Biochemist: The target is a DUF4020 domain-containing protein from Bacillaceae, possibly just one domain of it: MIDVLTNILKNDRLDEYPLFEKFCSLKDKGLRKESFKALSSFIDEAETWDNHAQQNFACWLFALLETSDDIHHILVHPLEMDLLKPLLEAWMKTNPEDPRPYRWYGVFLNAENRVDYLNNALRLGGSNEQLSLLTLIDIHLNALWYSFHHISEDLYLGDIKEDQALLTKSRQLNNKVDCQQTRKSNNEQLNYYQDLLNDWMLFKEKQSKGFVEWCENKGRIYPWVKSYYYEK

The starting binder is a nanobody: EVQLVESGGGLVQPGRSLTLSCAASGFTRYDYGYGWYRQAPGKQRELVAAINDGGKYYADSVKGRFTISRDNAKNSIYLQMNSLRPEDTALYYCAREERRGPGFDQVWGQGTQVTVSS

The two are predicted to dock like this:
Amino acid sequence: MIDVLTNILKNDRLDEYPLFEKFCSLKDKGLRKESFKALSSFIDEAETWDNHAQQNFACWLFALLETSDDIHHILVHPLEMDLLKPLLEAWMKTNPEDPRPYRWYGVFLNAENRVDYLNNALRLGGSNEQLSLLTLIDIHLNALWYSFHHISEDLYLGDIKEDQALLTKSRQLNNKVDCQQTRKSNNEQLNYYQDLLNDWMLFKEKQSKGFVEWCENKGRIYPWVKSYYYEK
Amino acid sequence: EVQLVESGGGLVQPGRSLTLSCAASGFTRYDYGYGWYRQAPGKQRELVAAINDGGKYYADSVKGRFTISRDNAKNSIYLQMNSLRPEDTALYYCAREERRGPGFDQVWGQGTQVTVSS
């Protein structure tokens, strides 16, 4: 995917939003203080727009974000908190059957309840919500990774019942993924974590030795995660 | 590009409380994990508490006394330390951990000293 600033700066519709264009241009040049002043001016202008104009901007911006890398270059805190979050929340109230504000909220905004928004997007939009589906699966894979990333030090950071539920739900979600290559890659990761969880449960019942040695003695070979707290 | 800055350490009496803060520059996504680690003189650094989207972890030595929390709006991670004991004396570090294939990357802060003594 292309960098978000590059993608926005080449887009034909950017000149519809001259203060936002100024923000993006200054950000691209590394002029941080000036870029935030332009962003503040843009947010002030956008707050005077009616709902339709705000929604048109959001549709344009989020479509670009859906096809871009490094979105944090654009989704800075004032843009997210002072404009986009209130905009999407208002949209959810006025058009509660539209999956788009739920998708964009769950995929792009830093919300404590992202999973709830993504589930609502899936409920409303069904199979069209591939990005919501993939994002939810990635949240689950990240939680599973977190549970096991210190396992070579005999530290399991998760909860067995919760991680088993994540594995089960993630397979159900993955069955709905359209891209075969992505579906296969997700299954391989889920198999890896399922095998780790199963072995950890057996190890925990019976063991006085380390988990790595126990697994290797049973002929189970994992690509062990290095846990180097002090590597720099 | 990314920096973690800890604060809130100090000298306190046993039984008292401290709140450590970790401010992260530049980032915030729920897929990053954060941990609080501590290192006492002559000992290895140990994981004390950790947080990500999936939940929270606490070392047995601090369960029920310490609470980790996260405020994404402030790009900050906190460690509330209650009922402090002399054995909690250590240099406390915040770390961000990000998944990279089967491994992970870490970014560390400089640490903040906590000393618990009469």

Numbering sequentially along each chain, where is the site?

Structural biologist: Mostly on helices, around the target's N142, W145, Y146, H149 and H150, with loops contributing N110 and L157. Every structure and outcome here is computed, and none is verified by measurement.

Biochemist: With the start as our reference, classify the Y57L plus E97V mutant as affinity-enhancing, affinity-reducing or neutral.

Structural biologist: Strongly affinity-reducing, by prediction. In the reference, Y57 rests against the target's L157, and E97 hydrogen-bonds to its H149. The mutant cannot be placed reliably, and either edit could be responsible.

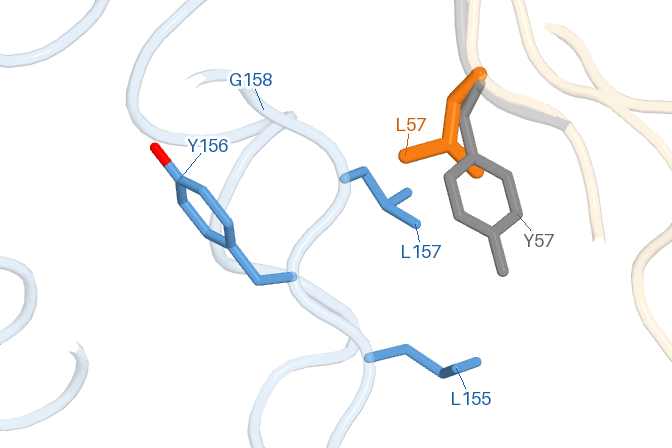
Y57L laid onto the reference pose, with the old side chain gray, the new one orange and target residues L155 to G158 blue. Throughout, dashed lines are the polar contacts of just the one model drawn; the discussion ignores those that don't recur across predictions.

Biochemist: Does N52I with R99M push affinity up or down?

Structural biologist: Far down, the model predicts, again without a dependable pose. In the reference, N52 touches the target's Y146, while R99 forms a salt bridge with its D138 and lies along L141, N142 and W145. Methionine cannot keep that charge pair, a plausible cost, though the edits aren't separated.

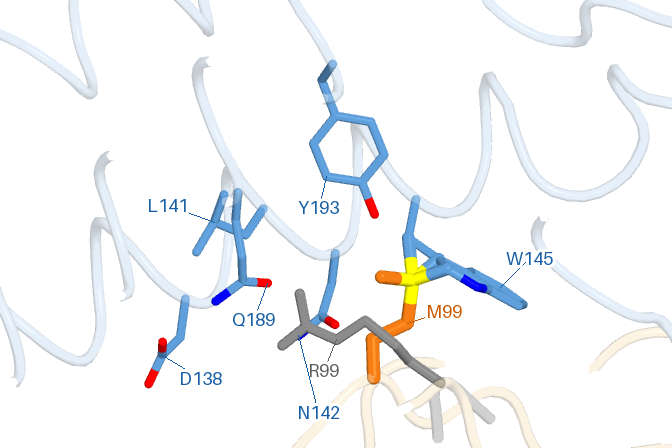
R99M beside target D138, L141, N142 and W145.

Biochemist: Does binding get worse or better with Y57E?

Structural biologist: Worse, as modelled. Glutamate still reaches target L157, and binder L47 adds contact with target H150. I infer that a charged carboxylate suits that leucine less than an aromatic ring does.

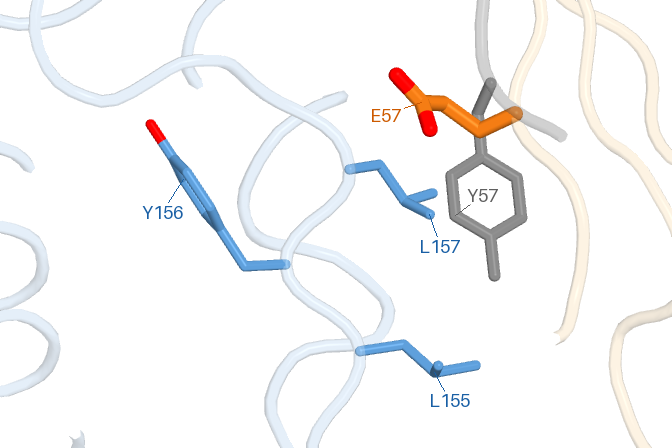
Y57E beside target L155, Y156 and L157.

Biochemist: Consider N52M with Y57V. Does it raise, lower or preserve binding?

Structural biologist: It lowers predicted binding. M52 extends from the target's Y146 to N142 and A143, and V57 still meets its L157. Binder E97 and F104 pick up target H150, but I51 loses its backbone hydrogen bond to target Y146. Losing the ring at 57 may outweigh the gains.

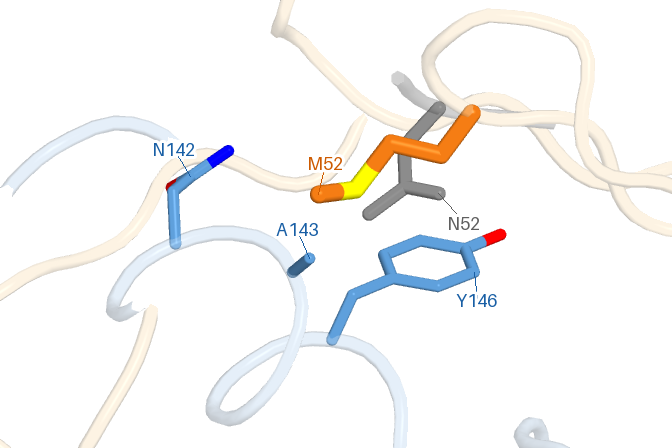
N52M beside target N142, A143 and Y146.

Biochemist: With I51L and F104S, does the binder become less sticky?

Structural biologist: No, it is predicted to be about equally sticky. L51 keeps the backbone bond to target Y146. F104 lies against the target's W145, H149, V225 and S227; serine retains only W145, but hydrogen-bonds to it and to Y228, perhaps compensating.

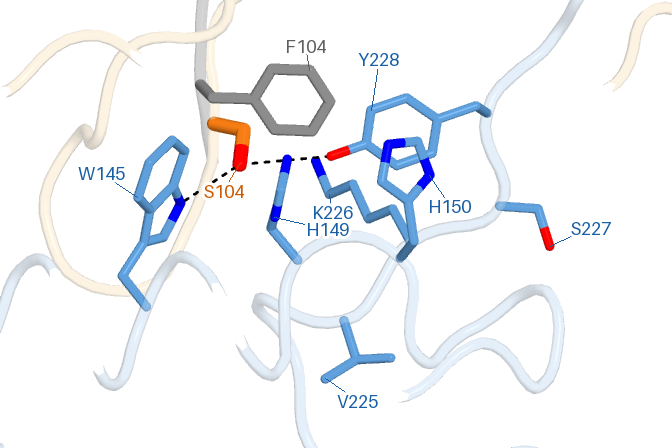
F104S among target W145, H149, V225, S227 and Y228.

Biochemist: How would you classify Y30M with F104I?

Structural biologist: Neutral for computed affinity. Position 30 trades packing against the target's N110 and R114 for a backbone hydrogen bond to N110. I104 holds the target's W145 and H149 but releases V225 and S227, suggesting those outer contacts are dispensable.

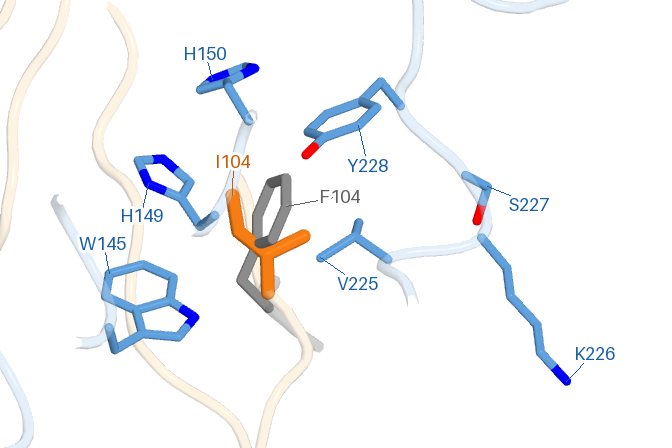
F104I among target W145, H149, V225 and S227.

Biochemist: Does G55S move affinity up or down?

Structural biologist: Up, by prediction, and this mutant becomes the reference. Glycine has no stable contact, whereas serine nestles against target Y146. Backbone bonding to that tyrosine shifts from binder Y34 and I51 to A50, and N52 gains a hydrogen bond to target N142. The benefit may come from both the added side chain and a resettled CDR2.

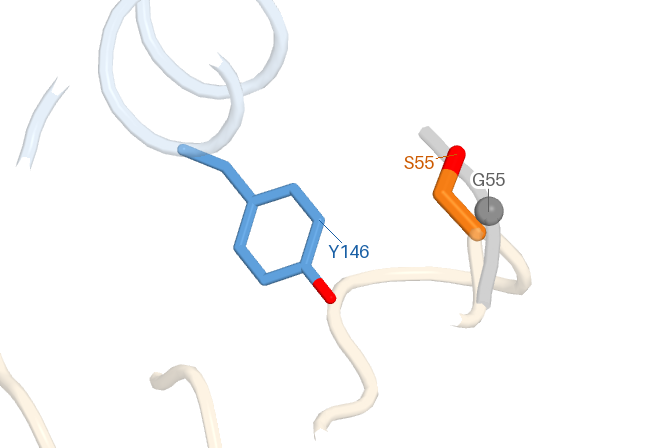
G55S beside target Y146.

Biochemist: Is binding worse or better with G103F and F104L?

Structural biologist: Worse is the expectation. G103's backbone hydrogen-bonds to target W145, which F103 only grazes. L104 keeps the target's W145 and H149 but loses H150 and Y228, both touched by F104 in this reference. Glycine may permit a close approach that bulk prevents, though neither edit is isolated.

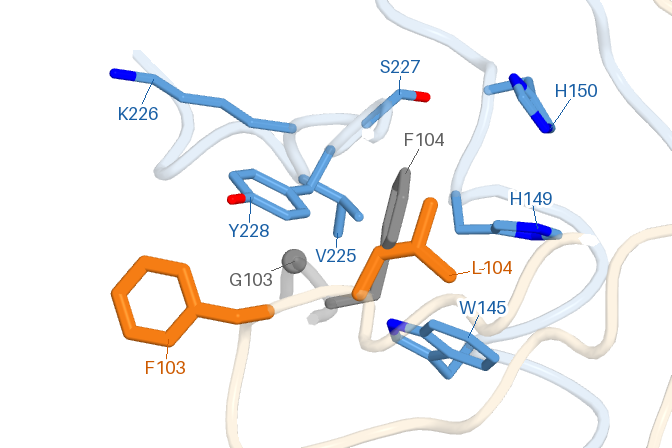
G103F and F104L near target W145, H149, H150 and Y228.

Biochemist: Consider T28L with R29Y. Is binding raised, lowered or preserved?

Structural biologist: Raised, in the model, so both join G55S in the reference. Neither old residue has a steady contact in the previous reference. Now Y29 leans on target N110, and the backbones of L28 and Y30 hydrogen-bond to it. Binder F27 also moves from target H72 to H77. CDR1 seems better anchored, but I can't credit either edit alone.

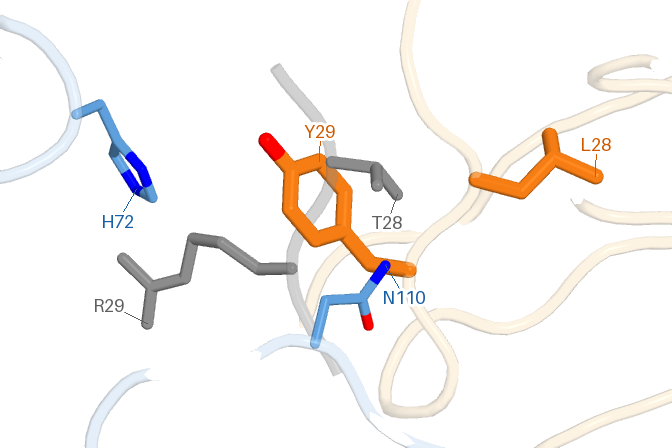
T28L and R29Y near target H72 and N110.

Biochemist: Do D31H and F104T make the binder less sticky?

Structural biologist: No, its predicted grip is about the same. D31's backbone bond to target N142 gives way to a glancing contact. T104 drops the target's H149, H150 and Y228 but stays against W145 and hydrogen-bonds to it. Binder Y37 and L47 gain packing against target H150, possibly offsetting the losses.

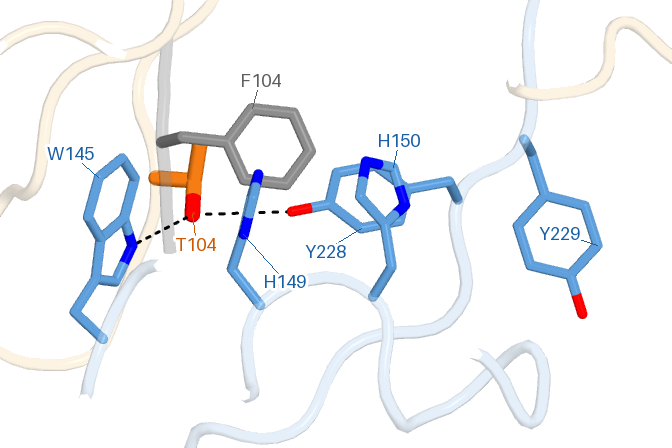
F104T among target W145, H149, H150 and Y228.

Biochemist: Classify N52L with Y57W: enhancing, reducing or neutral?

Structural biologist: Affinity-enhancing, as computed, and both edits enter the reference. L52 touches target Y146, as asparagine does, while W57 spans target L155 as well as L157. Binder Y37 and L47 settle against target H150, and R99 gains a hydrogen bond to target N142. A broad ring covering leucines would fit the poorer results of mutants carrying leucine, glutamate or valine at 57, although L52 may contribute.

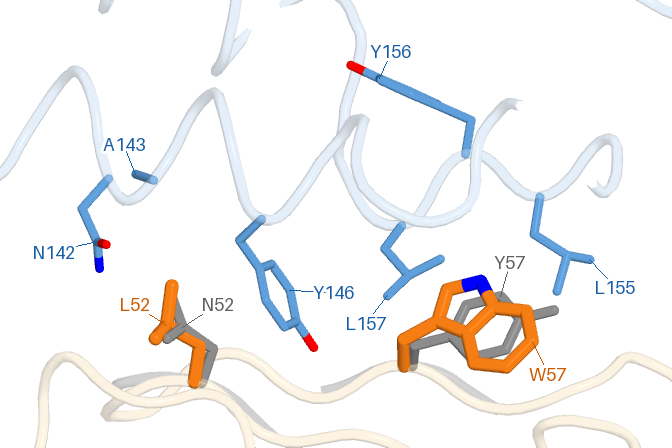
N52L and Y57W near target Y146, L155 and L157.

Biochemist: Does P102V push affinity up or down?

Structural biologist: Neither direction, the prediction suggests. Proline contacts the target's Y192 and W224. Valine keeps only Y192, while binder F104 adds target S227, so the W224 contact appears nonessential.

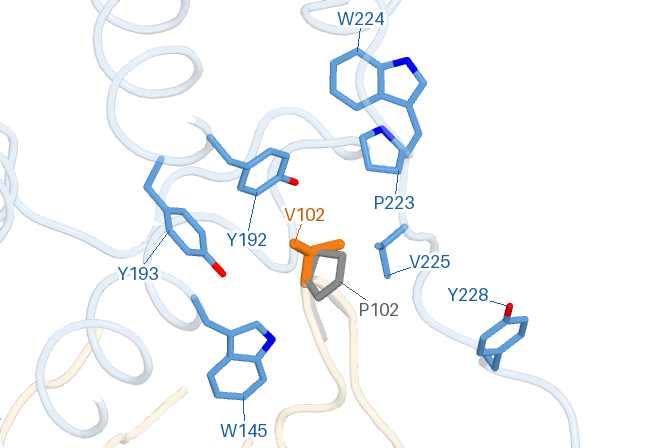
P102V near target Y192 and W224.

Biochemist: Does binding get worse or better with P102F?

Structural biologist: Most likely neither, as modelled. Phenylalanine keeps the target's Y192 and exchanges W224 for Q189 and Y193, apparently an even trade.

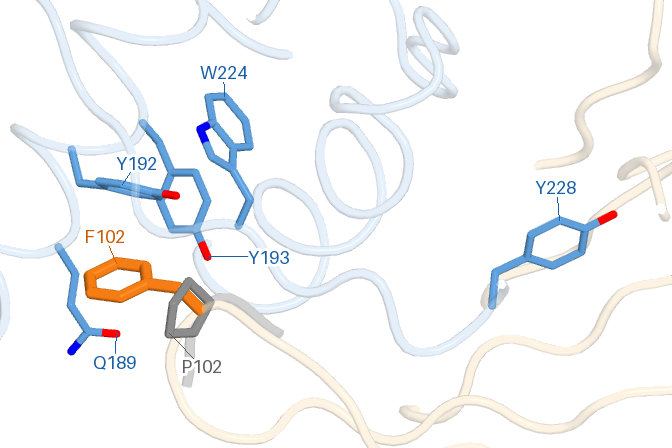
P102F among target Q189, Y192, Y193 and W224.

Biochemist: Consider P102V with F104Y. Does it raise, lower or preserve binding?

Structural biologist: It preserves predicted binding, so the reference stands. V102 keeps the target's Y192 and swaps W224 for P223. Y104 retains the target's W145, H149 and H150 and swaps Y228 for V225. Similar packing probably explains the similar result.

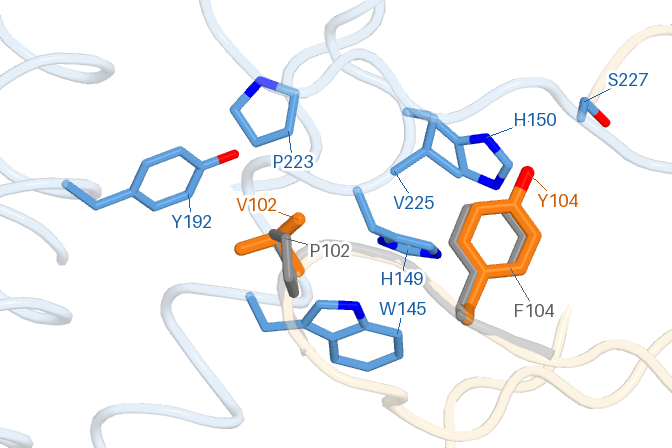
P102V and F104Y near target W145, H149, H150, Y192, P223 and V225.

Biochemist: Which design is best overall?

Structural biologist: The one carrying T28L, R29Y, N52L, G55S and Y57W, predicted to bind far better than the start, with a confidently modelled interface: EVQLVESGGGLVQPGRSLTLSCAASGFLYYDYGYGWYRQAPGKQRELVAAILDGSKWYADSVKGRFTISRDNAKNSIYLQMNSLRPEDTALYYCAREERRGPGFDQVWGQGTQVTVSS

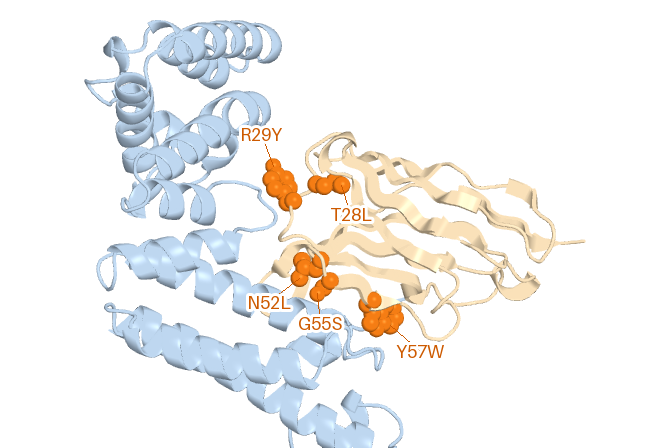
The final complex, with the target pale blue, the binder pale orange and side chains changed from the start as orange spheres.

Biochemist: What does this target want from a binder?

Structural biologist: The predictions favor serine over glycine at 55, although its direct contact doesn't persist in the final model. They also favor a large aromatic at 57 over the target's L155 and L157, paired with leucine at 52 against its Y146, and leucine and tyrosine together at 28 and 29 beside its N110.

In CDR3, they support keeping E97 to hydrogen-bond with target H149, positively charged R99 for target D138, and glycine at 103 against target W145, though that evidence comes from paired edits. Positions 102 and 104 are more forgiving, with every substitution still reaching target Y192 and W145, respectively. They argue against an acidic or smaller aliphatic residue at 57 and, more tentatively, against hydrophobic replacements at 97 or 99 and bulk at 103.